Client: I have a nanobody design against the bacterial RNA-binding protein KhpA. How does it sit on the target?

Target: MLYRLCLFLVSALVDDPTQIEIERIETEKIDIILIKAGKEDQGKIVGKKGKTIDSLRTFLAGIANRVGKEIVVDIIEK

Starting nanobody: ELQLVESGGGLVQAGGSLTVSCAASGSIRGAVFVGWSRQAPGKERELVAEIDILGELFYADTVKGRFTISRDNAKNTLYLQMNSLKPEDTAMYYCAALAKRRADGGLVWYWGQGTQVTVSG

Structure prediction before any mutation:
């Protein structure tokens, strides 16, 4: 659920979703999602002053908390 | 515009097997999600199986171990192999893809018209 929603949202922000890579580690209490994107797409996902990725993190954290989990979303240049 | 056409539905006895196909008018490799949903009479449409753009597979719990989704990117065709069919699998099966619309780049769902699968016995 969290992975699918994250992939949907990231795909809406970038021009070509085929260039995005996502790695994930899922445990009972925490999901870790690492987004790998080229520099231009990283800028679109992060947004000005990090506002876009912060909004993404807040939204996904709210959903995760309803099922008793935490989520970490991070992005690196690939 | 991406067009999806399902085929291969029909009548099958419980315990039997059936493969349904979805022919796409263009590349489905670029779809963020591509998969199968089904709708039985009087019930809401439910997601059955899905491949995402990263190649990850999803199956509903009700079909896990019995159904296999696959695709042939060269033929732009999506498949659902259904084994050990039960009367509860009786439904209209729809192919769907979430992809960027060429005109404006927005993400939209494209749906086929459906193919009927009926499991008797």
């Amino acid at each position: 659920m969290l992975y699918r929603l994250c992939l949907f949202l990231v795909s809406a922000l970038v021009d070509d979703p085929t260039q995005i890579e996502i790695e994930r580690i899922e445990t009972e209490k925490i999901d870790i999602i690492l987004i790998k994107a080229g520099k231009e797409d990283q800028g679109k996902i992060v947004g000005k002053k990090g506002k876009t990725i912060d909004s993404l993190r807040t939204f996904l954290a709210g959903i995760a908390n309803r099922v008793g989990k935490e989520i970490v979303v991070d992005i690196i240049e690939k | 515009e991406l067009q999806l056409v399902e085929s291969g539905g029909g009548l099958v006895q419980a315990g039997g097997s059936l493969t349904v196909s979805c022919a796409a008018s263009g590349s489905i490799r670029g779809a963020v999600f591509v998969g199968w949903s089904r709708q039985a009479p009087g019930k809401e449409r439910e997601l059955v199986a899905e491949i995402d753009i990263l190649g990850e597979l999803f199956y509903a719990d009700t079909v896990k171990g019995r159904f296999t989704i696959s695709r042939d990117n060269a033929k732009n065709t999506l498949y659902l192999q259904m084994n050990s069919l039960k009367p509860e699998d009786t439904a209209m099966y729809y192919c769907a893809a979430l992809a960027k619309r060429r005109a404006d780049g927005g993400l939209v769902w494209y749906w086929g018209q459906g193919t009927q699968v009926t499991v008797s016995g």

Consultant: Every structure and binding outcome here is computed, not measured. Numbering runs sequentially along each chain, without an antibody scheme.

The nanobody covers a helical face of KhpA and the adjoining loop and strand. In CDR1, Val32 rests against target Leu7, Ser11 and Pro17, and Phe33 against Arg4 and Leu7. In CDR2, Glu50 and Glu56 form salt bridges with target Arg4 and Arg24 respectively, Asp52 hydrogen-bonds to Tyr3, and Ile53 and Leu54 add nonpolar packing. In CDR3, Leu98 and Leu107 meet target Phe8, while Lys100 hydrogen-bonds to the target backbone.

Each mutant is built on and compared with the best design so far, the incumbent. All substitutions are in the nanobody.

Client: What does D52E+W109Q do?

Consultant: It is predicted to impair binding severely. Asp52 lies against target Tyr3 and Leu7, while Trp109 in CDR3 only grazes Arg4. The mutant has no reliable pose. The longer glutamate may misplace the hydrogen bond to Tyr3, but the two effects cannot be separated.

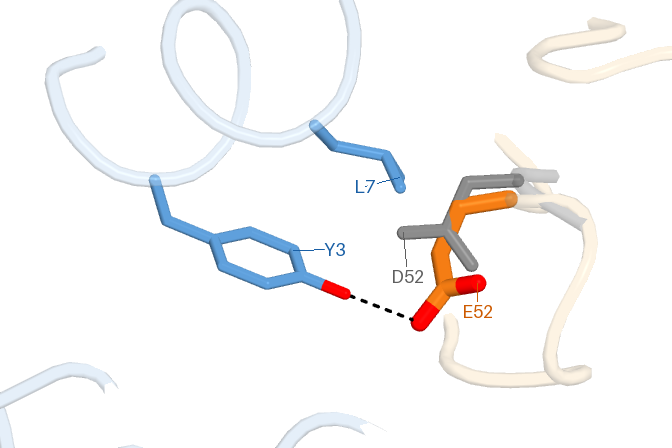
D52E beside target Tyr3 and Leu7, with the old side chain gray, the new one orange and target residues blue. Throughout, dashed lines are the polar contacts of just the one model drawn; the text counts only contacts that most of the models share.

Client: And L54F+K100N?

Consultant: This pair is predicted to impair binding greatly, leaving the docking uncertain. Leu54 touches target Tyr3 and Ile22, and Lys100 reaches the backbone of Ser11 and Val14. Phenylalanine could be too bulky, or asparagine too short.

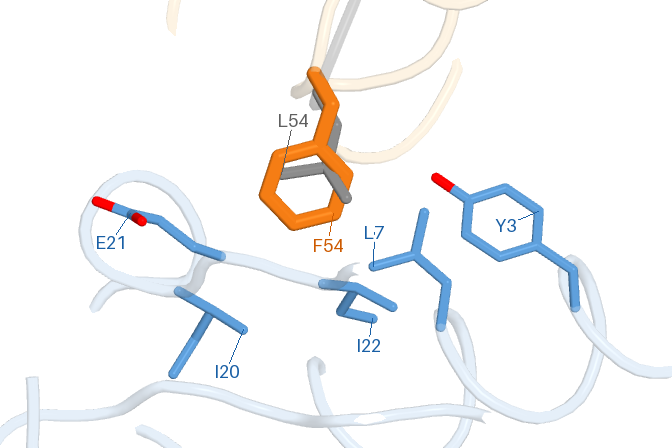
L54F, overlaid on the earlier pose, near target Tyr3, Leu7, Ile20, Glu21 and Ile22.

Client: How does F33S+D52S fare?

Consultant: It is predicted to impair binding sharply, and no convincing complex emerges. Serine lacks the ring that Phe33 lays over target Arg4 and Leu7, and may not reach Tyr3 as Asp52 does. Either loss could be responsible.

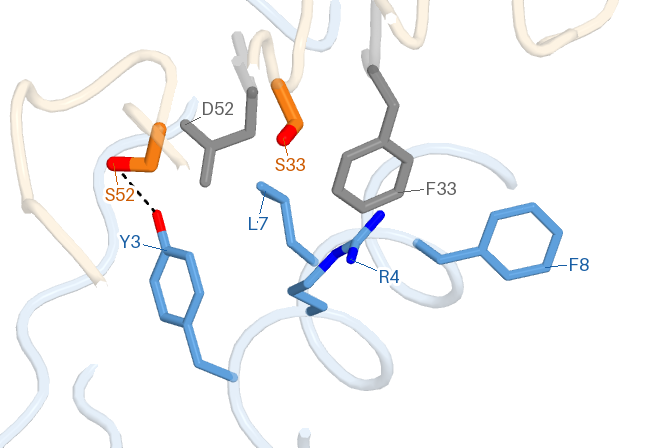
F33S+D52S with target Tyr3, Arg4, Leu7 and Phe8.

Client: What about I53L alone?

Consultant: That substitution is predicted to impair binding. Ile53 contacts target Leu7, Pro17 and Thr18; leucine keeps the latter two but loses Leu7. The side chains are isomers, so the position of the branch appears to matter here.

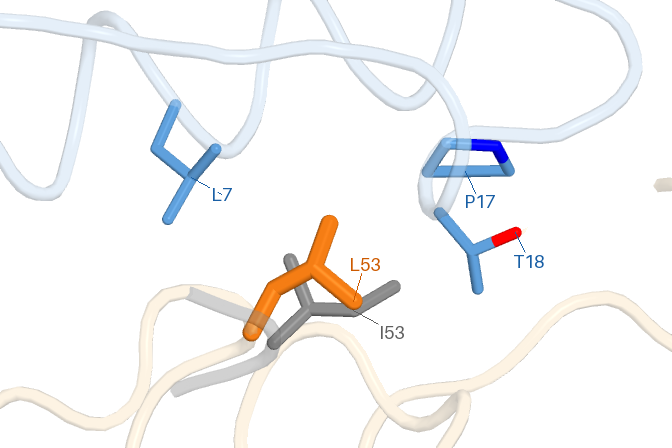
I53L with target Leu7, Pro17 and Thr18.

Client: What happens with F33V+E50Q?

Consultant: The combination is predicted to impair binding heavily, with no dependable placement. Both original residues engage target Arg4, Phe33 by packing and Glu50 by charge. Valine offers less surface and glutamine is neutral, so the hold on that arginine probably suffers.

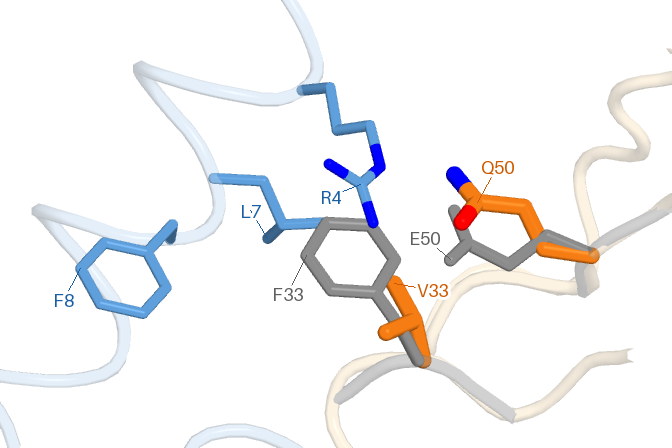
F33V+E50Q, overlaid on the earlier pose, near target Arg4, Leu7 and Phe8.

Client: And E56M+K100Q?

Consultant: It is predicted to impair binding severely, and its pose is unresolved. Methionine cannot reproduce Glu56's salt bridge to target Arg24. Glutamine is shorter than Lys100 and uncharged, which may suit the backbone oxygens of target Ser11 and Val14 less well.

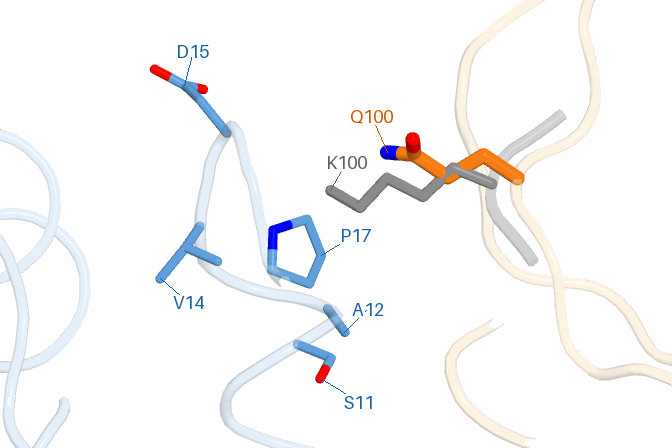
K100Q with target Ser11, Ala12, Val14, Asp15 and Pro17.

Client: How about D52P+L54V?

Consultant: Together they are predicted to impair binding greatly. The new contacts cannot be read reliably, but proline cannot make Asp52's side-chain hydrogen bond to target Tyr3 and may distort CDR2. Valine also shortens the side chain facing Tyr3 and Ile22, with an unknown share in the result.

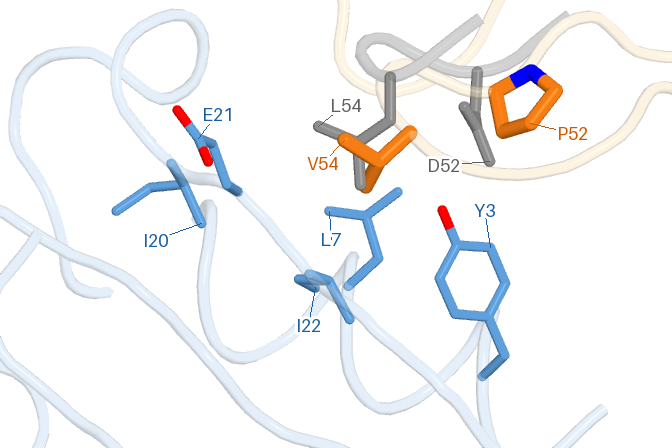
D52P+L54V, overlaid on the earlier pose, near target Tyr3, Leu7, Ile20, Glu21 and Ile22.

Client: What does G106L do?

Consultant: It is predicted to improve binding, and this mutant becomes the incumbent. Neither glycine nor leucine at this CDR3 position keeps steady contact with KhpA, so contacts do not explain the gain. Replacing a flexible glycine might restrain the loop carrying Leu107.

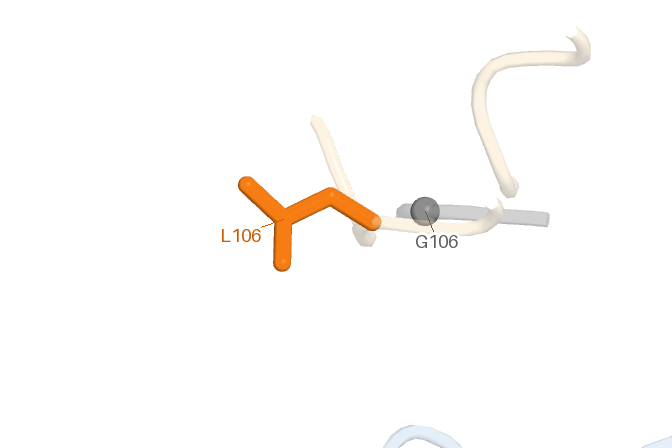
G106L, with no target residue close enough to draw.

Client: What about E50Y?

Consultant: On its own, it is predicted to impair binding drastically. Glu50's salt bridge to target Arg4 becomes impossible, and no trustworthy pose remains. The position evidently matters, though the cause could be lost charge, added bulk or both.

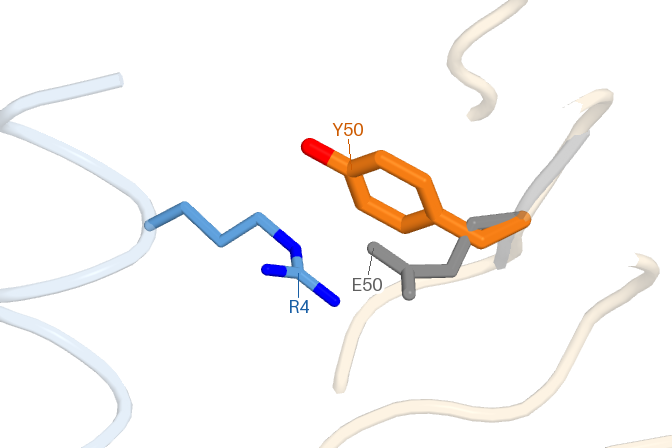
E50Y, overlaid on the earlier pose, near target Arg4.

Client: And E56L+K100R?

Consultant: This is predicted to leave binding about the same, so it is not carried forward. Arg100 preserves the hydrogen bonds to the backbone of target Ser11 and Val14. Leu56 exchanges the Arg24 salt bridge for packing against Tyr3, while nanobody Phe33 gains contact with target Phe8 and Trp109 settles against Arg4.

That bridge therefore looks replaceable. The asparagine and glutamine mutants may have suffered from losing a long, positive side chain at 100, although each had a second substitution.

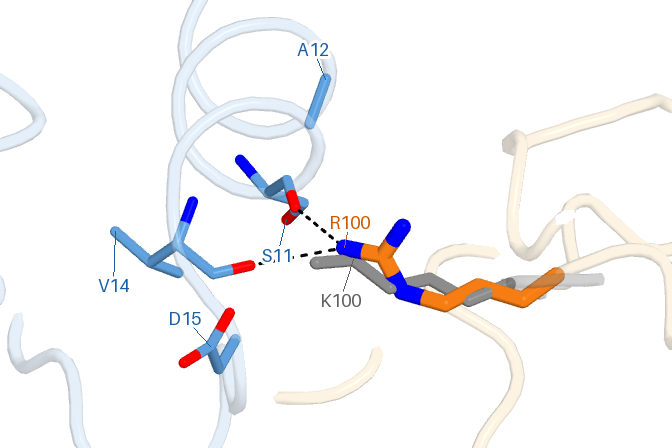
K100R with target Ser11, Ala12, Val14 and Asp15.

Client: How does A103V+L106E compare?

Consultant: Predicted binding is essentially unchanged, and the incumbent keeps Ala103 and Leu106. Neither CDR3 position touches the target consistently, before or after. Tolerance of glutamate suggests that the earlier gain at 106 owes more to removing glycine than to adding a hydrophobic group.

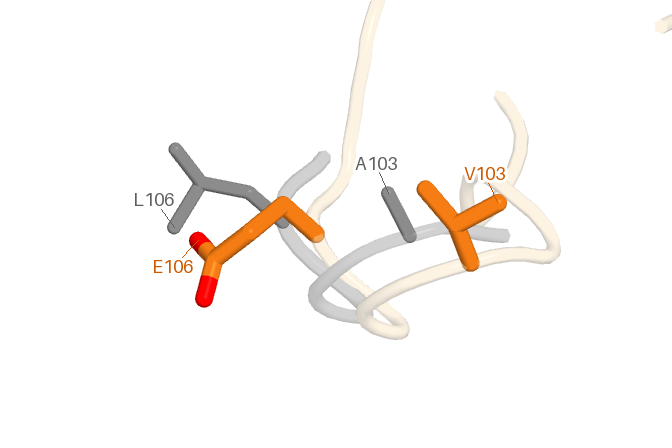
A103V+L106E, with no target residue close enough to draw.

Client: What happens with V32Q+L98Y?

Consultant: The pair is predicted to impair binding severely, without a clear docking arrangement. In the incumbent, Val32 sits against target Ser11 and Leu98 against Phe8. Both replacements are larger and more polar, so either might crowd the helix.

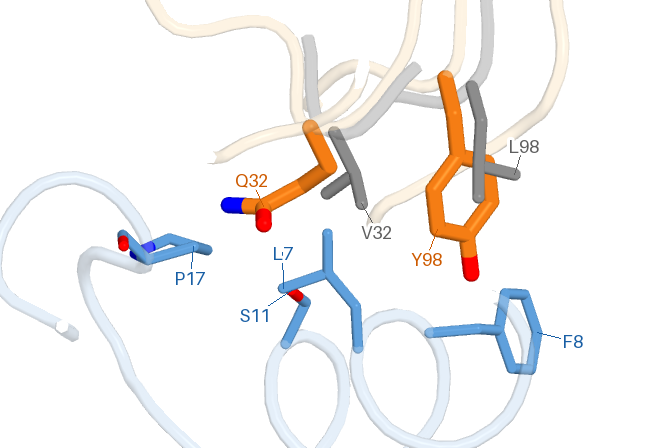
V32Q+L98Y, overlaid on the earlier pose, near target Leu7, Phe8, Ser11 and Pro17.

Client: And V32A+I53V?

Consultant: These are predicted to impair binding greatly, and the pose becomes uncertain. Both side chains stay nonpolar but shrink. That may leave gaps where Val32 meets target Ser11 and where Ile53 meets Leu7, Pro17 and Thr18.

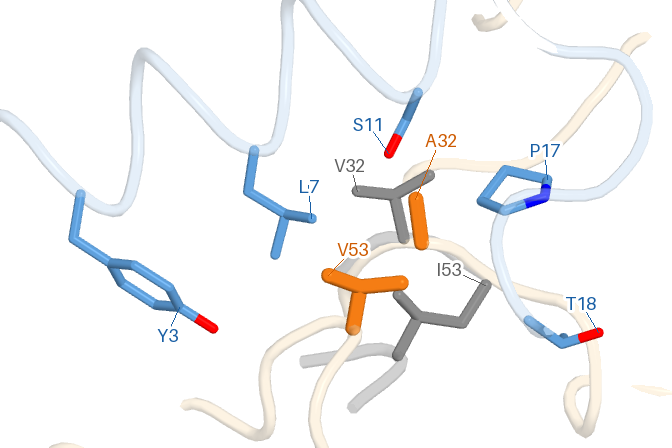
V32A+I53V, overlaid on the earlier pose, near target Tyr3, Leu7, Ser11, Pro17 and Thr18.

Client: What about V32N+W109T?

Consultant: It is predicted to impair binding sharply, with no credible placement. Asparagine puts a polar amide where Val32 packs against the helix, and threonine replaces a tryptophan that merely brushes target Arg4. Position 32 looks sensitive across these mutants, though none changes it alone.

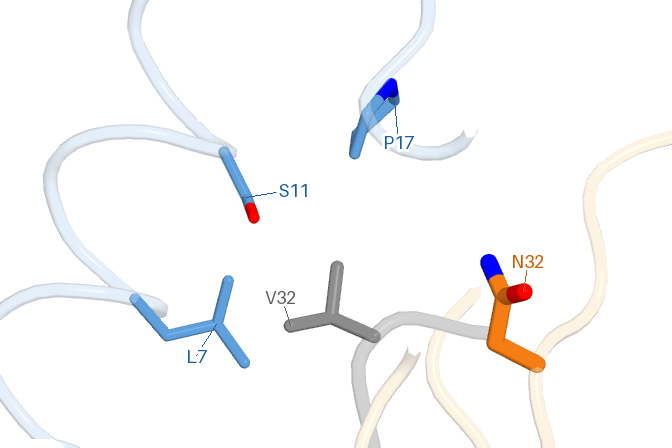
V32N, overlaid on the earlier pose, near target Leu7, Ser11 and Pro17.

Client: How does A31S+L54V fare?

Consultant: This mutant is predicted to improve binding, so both substitutions join G106L in the incumbent. Leu54's contact with target Ile22 gives way to Val54 packing against Ile20 and Glu21. Position 31 in CDR1 has no lasting contact either way. The shifted packing may help, but Ser31 could contribute indirectly. Since valine is acceptable here, proline becomes the likelier problem in D52P+L54V.

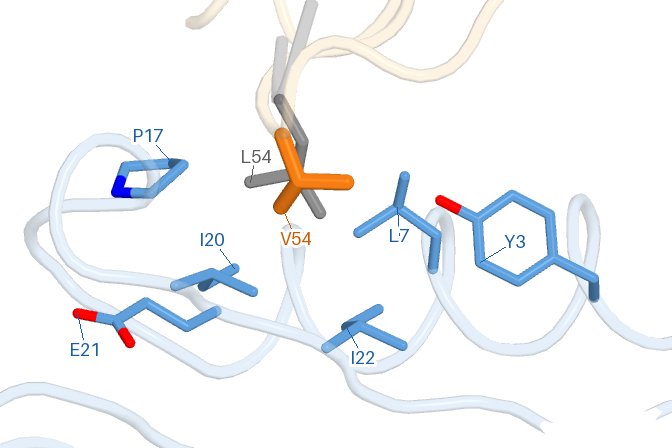
L54V with target Tyr3, Leu7, Pro17, Ile20, Glu21 and Ile22.

Client: What does L107V do?

Consultant: It is predicted to impair binding severely. Leu107 spans target Phe8, Ser11 and Ala12, and with valine the complex has no reliable pose. The shorter side chain, branched nearer the backbone, probably cannot cover that patch of helix.

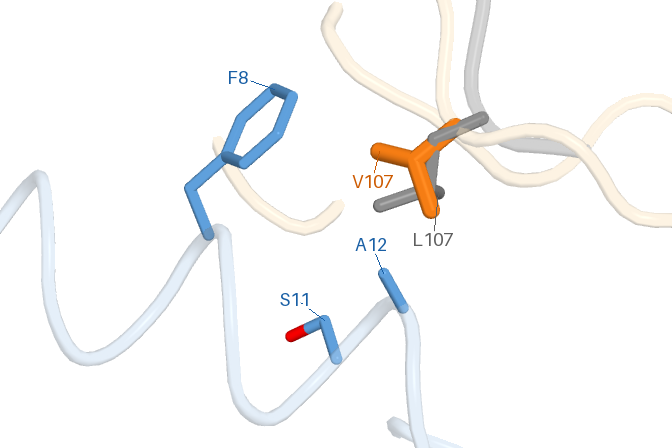
L107V with target Phe8, Ser11 and Ala12.

Client: And V34M+F58L?

Consultant: The pair is predicted to improve binding and is carried forward. In CDR2, Leu58 lightly touches target Arg4, where Phe58 has no steady contact, and nearby Glu56 gains packing against target Tyr3. Position 34 in CDR1 makes no steady contact with either side chain. These modest changes do not clearly explain the gain; the loops may simply sit better.

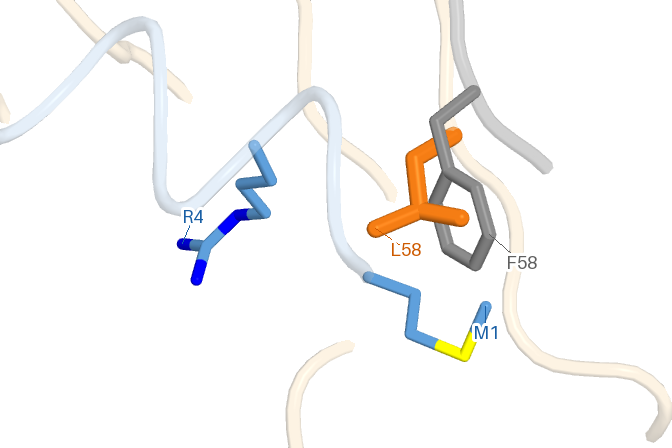
F58L with target Met1 and Arg4.

Client: Which design is best overall?

Consultant: The one carrying A31S+V34M+L54V+F58L+G106L. Its predicted binding is far better than that of the start, and its interface is modelled with confidence.

Final nanobody: ELQLVESGGGLVQAGGSLTVSCAASGSIRGSVFMGWSRQAPGKERELVAEIDIVGELLYADTVKGRFTISRDNAKNTLYLQMNSLKPEDTAMYYCAALAKRRADGLLVWYWGQGTQVTVSG

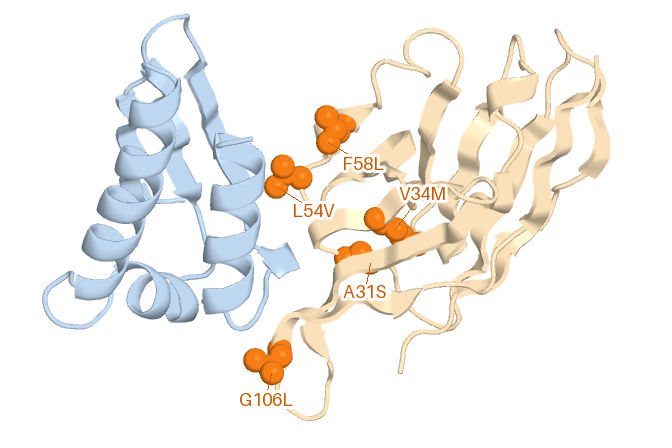
The final complex, with the target pale blue, the nanobody pale orange and side chains that differ from the start as orange spheres.

Client: What does this target want from a binder?

Consultant: The predictions favor closely fitted nonpolar side chains over target Leu7, Phe8, Ser11 and Pro17, supplied by nanobody Val32, Phe33, Ile53, Leu98 and Leu107. The evidence is cleanest at 53 and 107, where even conservative single substitutions are predicted to impair binding.

Around that patch, they favor Glu50 opposite target Arg4, Asp52 hydrogen-bonded to Tyr3, and lysine or arginine at 100 for the backbone of Ser11 and Val14. Of these, only Glu50 is tested alone.

There is more freedom elsewhere. Valine suits 54, beside target Ile20, and Glu56 ends up against Tyr3 without its salt bridge. The predictions also favor replacing glycine at 106, and the pairs A31S+L54V and V34M+F58L. They disfavor shrinking or enlarging the central packing residues, making them polar, or removing the charges at 50, 52 and 100.